# Mutating a nanobody against a bacterial cytosolic protein

The target is a bacterial cytosolic protein, possibly a single domain of it: MGIFTRFKKQIETSDQNTDDSLKTHYYKATFNQLFQSVEKIFHDDADCQVITVSKDHGEIAVEVKKPIPCFLIITVVSVKSMETAVDFNISSEKFSLVGINPVLKTRITAYYKRIGQLHNLIGIKKNS

The starting nanobody, numbered sequentially like the target, is: QVQLQESGGGLVQAGGSLRLSCAASGSNYEIIIMGWYRQAPGKLRELVAAISRDGRTRYADSVKGRFTISRDNAKNTVYLQMNSLKAEDTAVYYCNAIAKRGSKYSFYWGQGTQVTVSS

Folding the sequences together gives this model.
């Protein structure tokens, strides 16, 4: 994590992320199972408001109200029949002199943990 | 980068109607969600309505049955038809867009347009 990353208002997960906690997580579940679970997690979260759901694109858009208002896109992608990936893109408009990035990272890792309570984590992809 | 231009706000009598428009411009982005938020003085900004590129919609409970969101996918323009307006609908209305370029998502806001509902 570079010195200026602490002040970035946006984090995305990906296989190429240099932070392993922010790499794409892969679960032992079908697309339908994982998408349904993710949709339910966010519908049931009192701090979140689901804006739209696009199952055809594997996308869920969420407004997170607390502790810091932000927008969240969850992407669910089938890799094969029992291997499905979840990615997050989170963004906040709030300016913060103390840096907002660690708060956003903590939310993403907490969401991955909640998904892992419902579906077995296969892992992340290590860079060769 | 995406730019959003709202239009259609103004003063209207209670029970009346307004139609807001928001055009998204920019290059190399696909707009996946457009929507409207509003903020009244002393209140937090709240979602009014949103529409995905798939045409799926969401409405705040306070506007269901009175407001209709629609989208012209070819023009990246969203419309909000506001019927049966009430004093409580008075607010600055902000257009919002969520755009995608490859795997990256970006979030954009318009400047806002005032809607004032008089008795």
């Amino acid at each position: 994590m570079g010195i200026f990353t602490r002040f970035k208002k946006q984090i995305e997960t990906s296989d190429q992320n240099t932070d392993d906690s922010l790499k794409t997580h892969y679960y032992k579940a079908t697309f339908n199972q994982l998408f349904q679970s993710v949709e339910k997690i966010f519908h049931d979260d009192a701090d979140c408001q689901v804006i739209t759901v696009s199952k055809d694109h594997g996308e869920i858009a969420v407004e997170v109200k607390k502790p810091i208002p932000c927008f969240l896109i969850i992407t669910v992608v089938s890799v094969k029949s029992m291997e499905t990936a979840v990615d997050f893109n989170i963004s906040s408009e709030k300016f913060s002199l103390v840096g907002i990035n660690p708060v956003l990272k903590t939310r993403i890792t907490a969401y991955y943990k909640r998904i892992g309570q419902l579906h077995n984590l296969i892992g992340i992809k290590k860079n060769s | 980068q995406v730019q959003l231009q709202e239009s259609g706000g103004g003063l209207v009598q209670a029970g009346g109607s307004l139609r807001l428009s928001c055009a998204a411009s920019g290059s190399n982005y696909e707009i996946i969600i457009m929507g409207w938020y509003r903020q009244a003085p002393g209140k937090l900004r709240e979602l009014v309505a949103a529409i995905s590129r798939d045409g799926r919609t969401r409405y705040a409970d306070s506007v269901k049955g009175r407001f209709t969101i629609s989208r012209d996918n070819a023009k990246n323009t969203v419309y909000l038809q506001m019927n049966s307006l009430k004093a409580e609908d008075t607010a600055v209305y902000y257009c919002n867009a969520i755009a995608k370029r490859g795997s990256k998502y970006s979030f954009y806001w318009g400047q806002g347009t005032q809607v004032t509902v008089s008795s």

Every structure and binding outcome here is computed, and none is measured.

## Lys104 to Asn

Problem: Does mutating the binder's Lys104 to Asn, in CDR3, weaken predicted binding?

Solution: No, predicted binding looks unaffected. Lys104 forms a salt bridge with the target's Glu12, whereas neutral Asn only grazes Glu12 and Asn89. The bridge seems dispensable. The starting design remains the parent, the best so far.

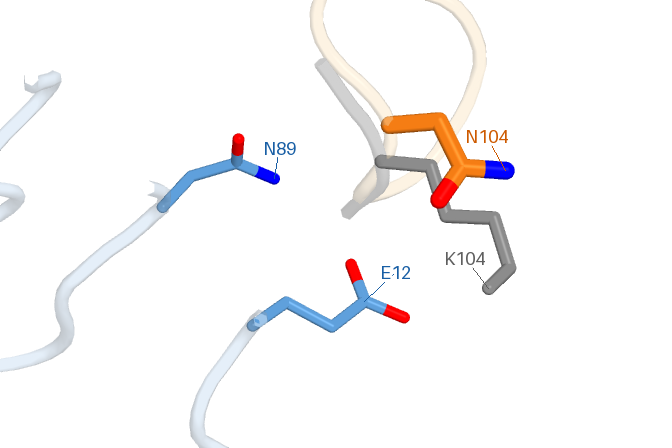
Lys104 to Asn near the target's Glu12 and Asn89, with the old side chain gray, the new one orange and target residues blue. Dashes in these pictures mark polar contacts in a single prediction; some don't hold up in repeat predictions, and the text doesn't count them.

## Arg53 to Tyr

Problem: Does Arg53 to Tyr, in CDR2, strengthen the binder's modelled hold?

Solution: No, predicted binding gets weaker, so the parent stays. Arg53 lies against the target's His57 and pairs with Glu59. The variant cannot be placed reliably, but uncharged Tyr could not keep that salt bridge.

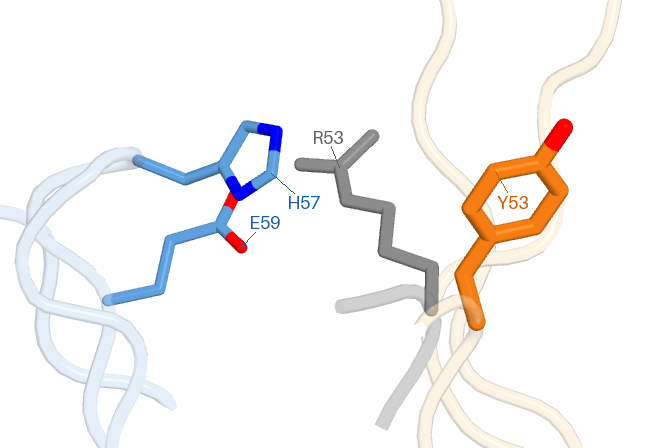
Arg53 to Tyr near the target's His57 and Glu59.

## Ser103 to Gly, Phe107 to Val

Problem: After Ser103 to Gly and Phe107 to Val, both in CDR3, is the binder predicted to attach better?

Solution: No, about as before, and the parent stays. Both Ser103 and Gly merely brush the target's Glu12. Phe107 covers the target's Phe71, Ile73 and Ser91, while Val reaches only Phe71, suggesting that a smaller nonpolar group suffices.

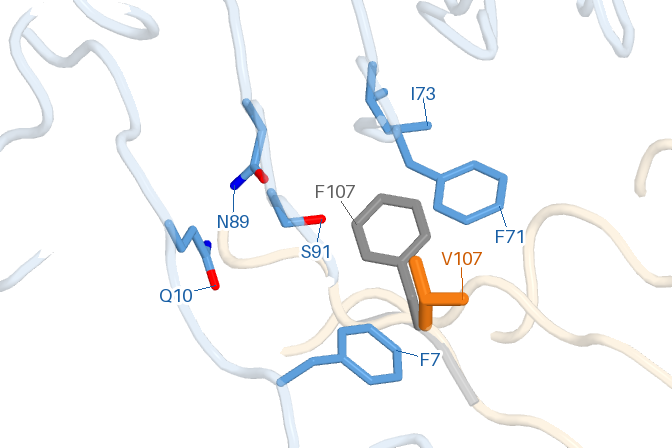
Phe107 to Val near the target's Phe71, Ile73 and Ser91.

## Ser52 to Phe, Lys104 to Glu, Tyr105 to Ile

Problem: What consequence do Ser52 to Phe in CDR2, and Lys104 to Glu and Tyr105 to Ile in CDR3, have for binding?

Solution: Predicted binding becomes much weaker, with no dependable pose, and the variant is dropped. Phe may crowd the target's Thr52, where Ser sits, and Glu may repel its Glu12. Ile cannot make Tyr105's hydrogen bond to the target's Glu59. Their shares are unknown.

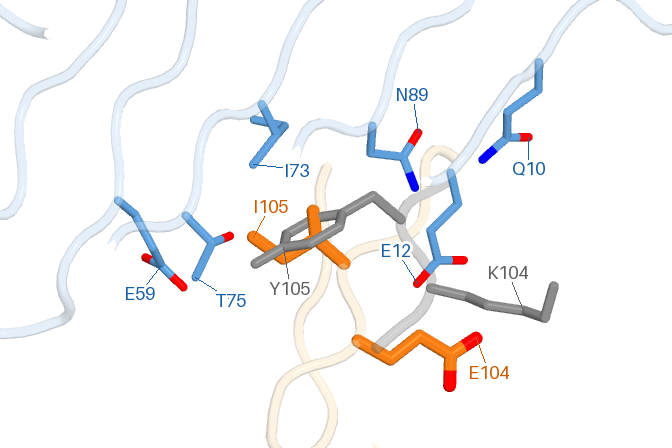
Tyr105 to Ile and Lys104 to Glu near the target's Glu12, Glu59 and Ile73.

## Arg56 to Gln, Arg58 to Asn

Problem: Do Arg56 to Gln and Arg58 to Asn, in CDR2, weaken predicted binding?

Solution: No, they strengthen it greatly, making this the new parent. Gln56 settles against the target's Val53, which Arg hardly reaches. Arg58 hydrogen-bonds to the backbone of the target's Val50, while Asn bonds to that of both Val50 and Ile51. The binder's Ala50 also gains contact with the target's Ile51 and Thr52. Shorter amides may let CDR2 approach this strand closely, though neither mutation is tested alone.

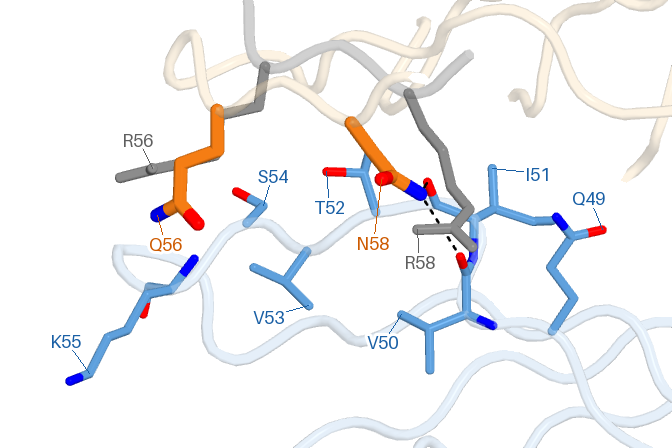
Arg58 to Asn and Arg56 to Gln along the target's Val50, Ile51 and Val53.

## Asp54 to Ser, Asn58 to Arg

Problem: Do Asp54 to Ser and Asn58 to Arg, in CDR2, strengthen the modelled hold?

Solution: No, predicted binding gets much weaker, and the parent stays. Despite the like charge of the target's Asp56, Asp54 hydrogen-bonds to the target's Ser54 and the backbone of Lys55 and Asp56. Ser only skims this region, and Arg58 loses Asn's backbone bonds. Either loss could matter.

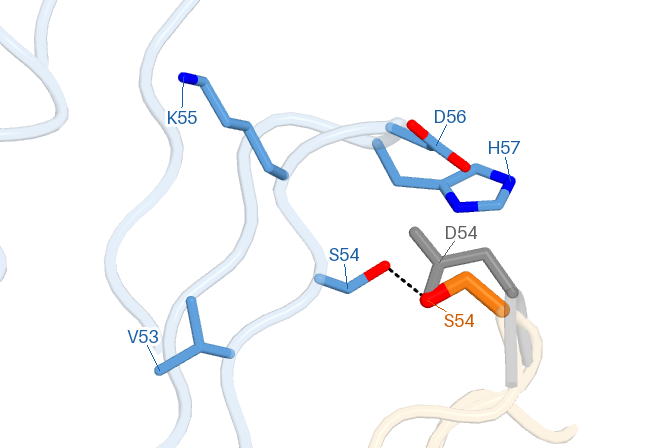
Asp54 to Ser near the target's Ser54, Lys55 and Asp56.

## Ile32 to Gly, Tyr105 to Leu

Problem: After Ile32 to Gly in CDR1 and Tyr105 to Leu in CDR3, is attachment predicted to improve?

Solution: No, the variant attaches far less well in the model, finds no convincing pose and is dropped. Ile32 has little target contact, but Gly may loosen its loop. Leu lacks the ring that Tyr105 lays against the target's Ile73 and Asn89, and cannot hydrogen-bond to Glu59.

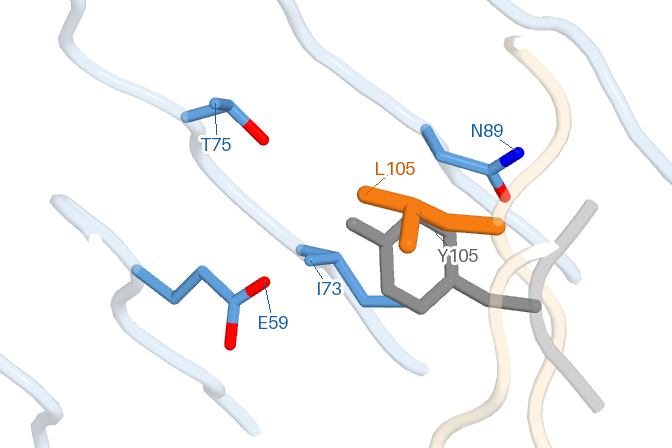
Tyr105 to Leu near the target's Glu59, Ile73 and Asn89.

## Arg53 to Asn, Ser103 to Met, Phe107 to Tyr

Problem: What consequence do Arg53 to Asn in CDR2, and Ser103 to Met and Phe107 to Tyr in CDR3, have?

Solution: Predicted binding becomes weaker, so the parent stays. On the target, Asn53 loses the salt bridge to Glu59, Met103 loses a hydrogen bond to Glu12, and Tyr107 keeps Phe71 but trades Ile73 for Ser91. The bridge is a plausible cause, since Tyr53 also fares poorly.

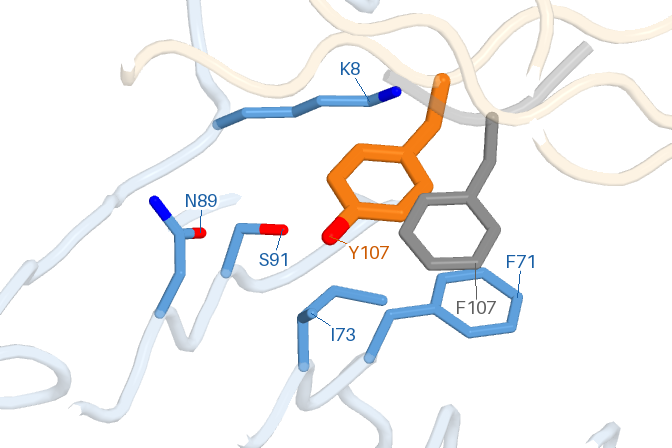
Phe107 to Tyr near the target's Phe71, Ile73 and Ser91.

## Tyr105 to Gln

Problem: Does Tyr105 to Gln, in CDR3, weaken predicted binding?

Solution: No, it looks unaffected, and the parent keeps Tyr. Gln loses the hydrogen bond to the target's Glu59 but still lies against Ile73 and Asn89, and its backbone bonds to Gln10. Neither the ring nor the Glu59 bond appears essential.

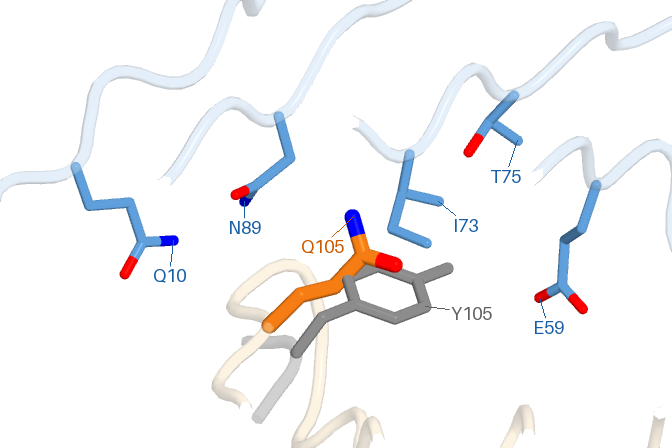
Tyr105 to Gln near the target's Gln10, Glu59, Ile73 and Asn89.

## Asp54 to His, Gln56 to Trp

Problem: Do Asp54 to His and Gln56 to Trp, in CDR2, strengthen the modelled hold?

Solution: No, predicted binding gets much weaker, and the variant, whose placement is uncertain, is dropped. His may disrupt Asp54's hydrogen bonds around the target's Ser54, or Trp may be too bulky beside its Val53.

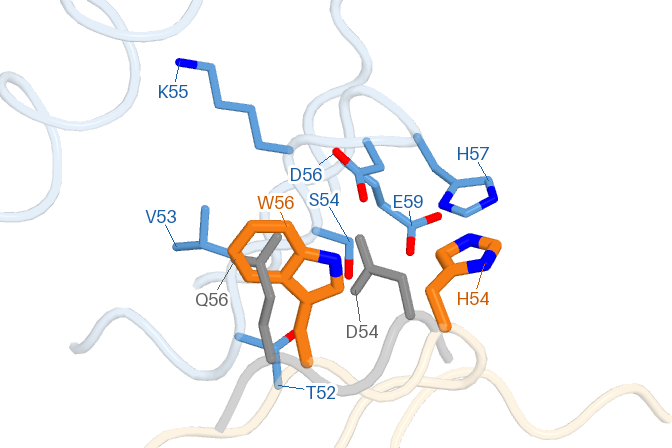
Asp54 to His and Gln56 to Trp near the target's Val53, Ser54 and Asp56.

## Ser52 to Lys

Problem: After Ser52 to Lys, in CDR2, is the binder predicted to attach better?

Solution: No, far less well, and the parent stays. Ser52 hydrogen-bonds to the backbone of the target's Val53 and nestles against Ser54. Lys yields no trustworthy pose, probably because a long, charged chain does not fit there.

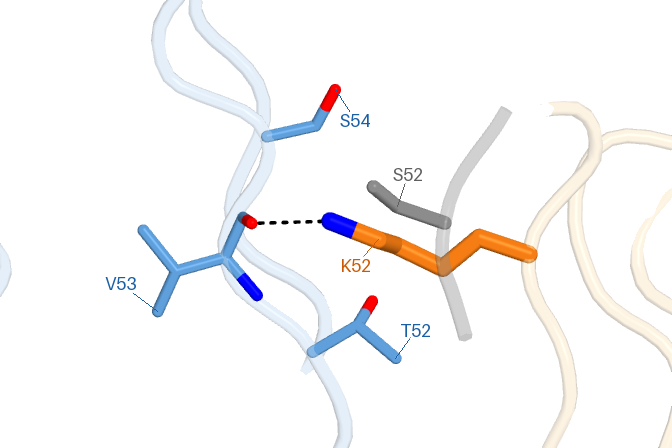
Ser52 to Lys near the target's Thr52, Val53 and Ser54.

## Ser52 to Leu

Problem: What consequence does Ser52 to Leu, in CDR2, have for binding?

Solution: Predicted binding becomes much weaker, so Ser stays. Leu contacts the target's Thr52 but loses the Val53 backbone bond, and the binder's Ala50 leaves the target's Ile51 and Thr52. Together with Phe and Lys, this suggests that bulk here pushes CDR2 off the strand.

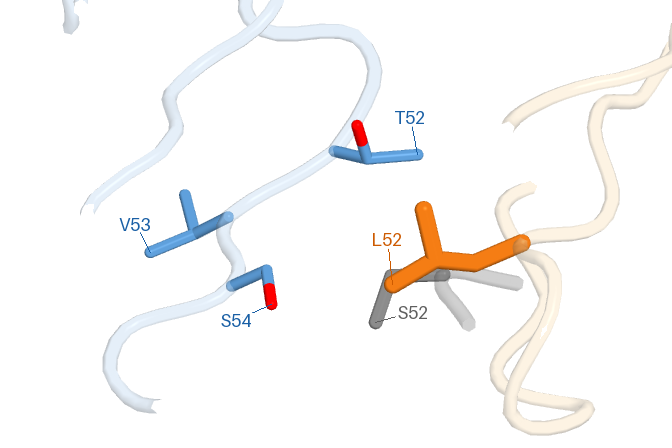
Ser52 to Leu near the target's Thr52, Val53 and Ser54.

## Ile33 to Thr

Problem: Does Ile33 to Thr, in CDR1, weaken predicted binding?

Solution: No, it strengthens it, and this variant becomes the parent. Both branched side chains rest against the target's Thr52, but Thr adds a hydrogen bond to it. The hydroxyl probably suits this polar neighbour.

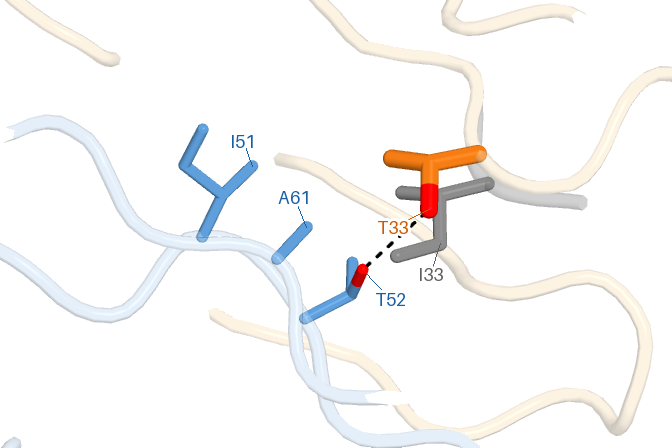
Ile33 to Thr near the target's Ile51, Thr52 and Ala61.

## Gln56 to Leu, Ile98 to Glu, Tyr105 to Lys

Problem: Do Gln56 to Leu in CDR2, and Ile98 to Glu and Tyr105 to Lys in CDR3, strengthen the modelled hold?

Solution: No, predicted binding gets much weaker, with no reliable pose, and the parent stays. Leu cannot make Gln56's hydrogen bond to the backbone of the target's Val53. Glu98 and Lys105 put charges where the parent contacts the target's nonpolar Ile73, which may be costly.

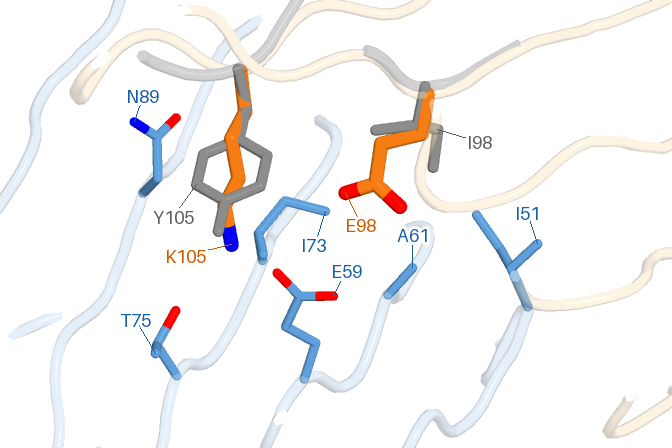
Tyr105 to Lys and Ile98 to Glu, laid onto the parent's pose, near the target's Glu59 and Ile73.

## Asp54 to Asn, Asn58 to Trp

Problem: After Asp54 to Asn and Asn58 to Trp, in CDR2, is attachment predicted to improve?

Solution: No, it is predicted to be far poorer, and the variant is dropped. Asn54 removes the like-charge pairing and bonds to the target's Asp56, but loses Ser54 and Lys55. Trp58 leans on the target's Gln49 and gives up the Val50 and Ile51 backbone bonds, a likely contributor.

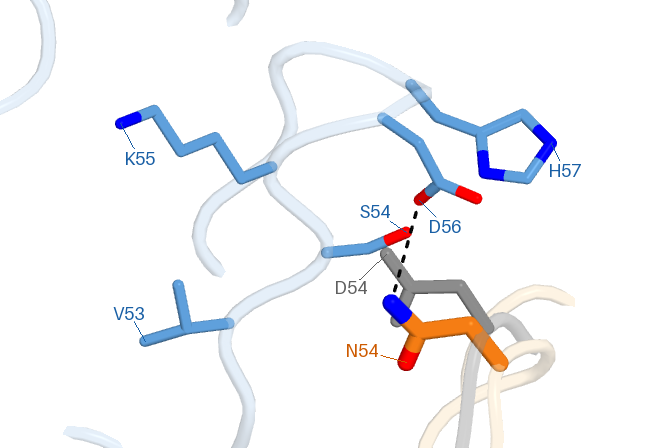
Asp54 to Asn near the target's Ser54, Lys55 and Asp56.

## Ile32 to Val, Asp54 to Tyr, Phe107 to Met

Problem: What consequence do Ile32 to Val in CDR1, Asp54 to Tyr in CDR2 and Phe107 to Met in CDR3 have?

Solution: Predicted binding becomes stronger, and all three are kept. Tyr54 replaces Asp's hydrogen bonds and nearby like charge with contact across the target's Ser54, His57 and Glu59. Val32 draws back from the target's Glu59, and Met107 keeps Phe71 but not Ile73. The pose shifts: the binder's framework Tyr37 gains a hydrogen bond to the target's Glu63, while Thr33 and Ser52 lose theirs to Thr52 and Val53. No mutation can be credited alone.

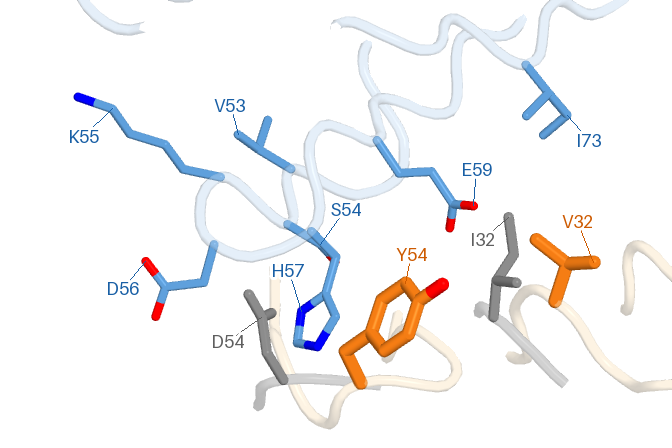
Asp54 to Tyr and Ile32 to Val near the target's Ser54, His57 and Glu59.

## What the target wants

The best design carries Val32, Thr33, Tyr54, Gln56, Asn58 and Met107, and is predicted to bind far better than the start.

Its sequence is: QVQLQESGGGLVQAGGSLRLSCAASGSNYEIVTMGWYRQAPGKLRELVAAISRYGQTNYADSVKGRFTISRDNAKNTVYLQMNSLKAEDTAVYYCNAIAKRGSKYSMYWGQGTQVTVSS

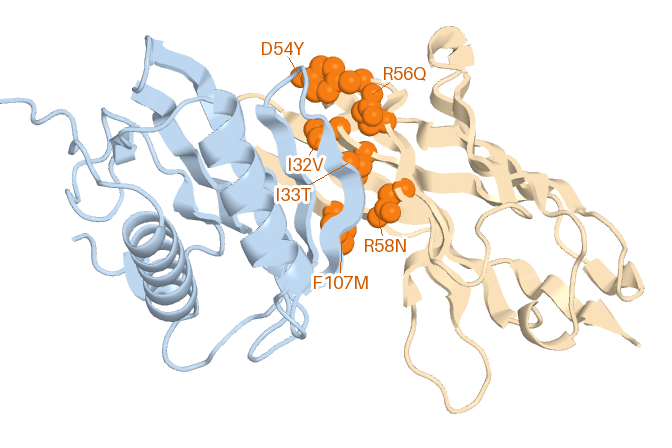
The final complex, with the target pale blue, the binder pale orange and side chains that differ from the start as orange spheres.

Along the target's strand from Val50 to Ser54, the predictions favor compact polar binder residues: Thr33, Ser52, and the pair Gln56 and Asn58, with Asn58 bonding to backbone. They favor Arg53 opposite the target's Glu59 and, alongside its companion mutations, Tyr54 against His57.

The target's Phe71 and Ile73 appear to want uncharged cover from the binder's Ile98, Tyr105 and Met107, though Gln105 and Val107 are tolerated. The predictions argue most clearly against enlarging the binder's Ser52 or replacing its Arg53 with a neutral residue. Less certainly, they disfavor bulk at binder positions 56 and 58 and charges at 98 and 105.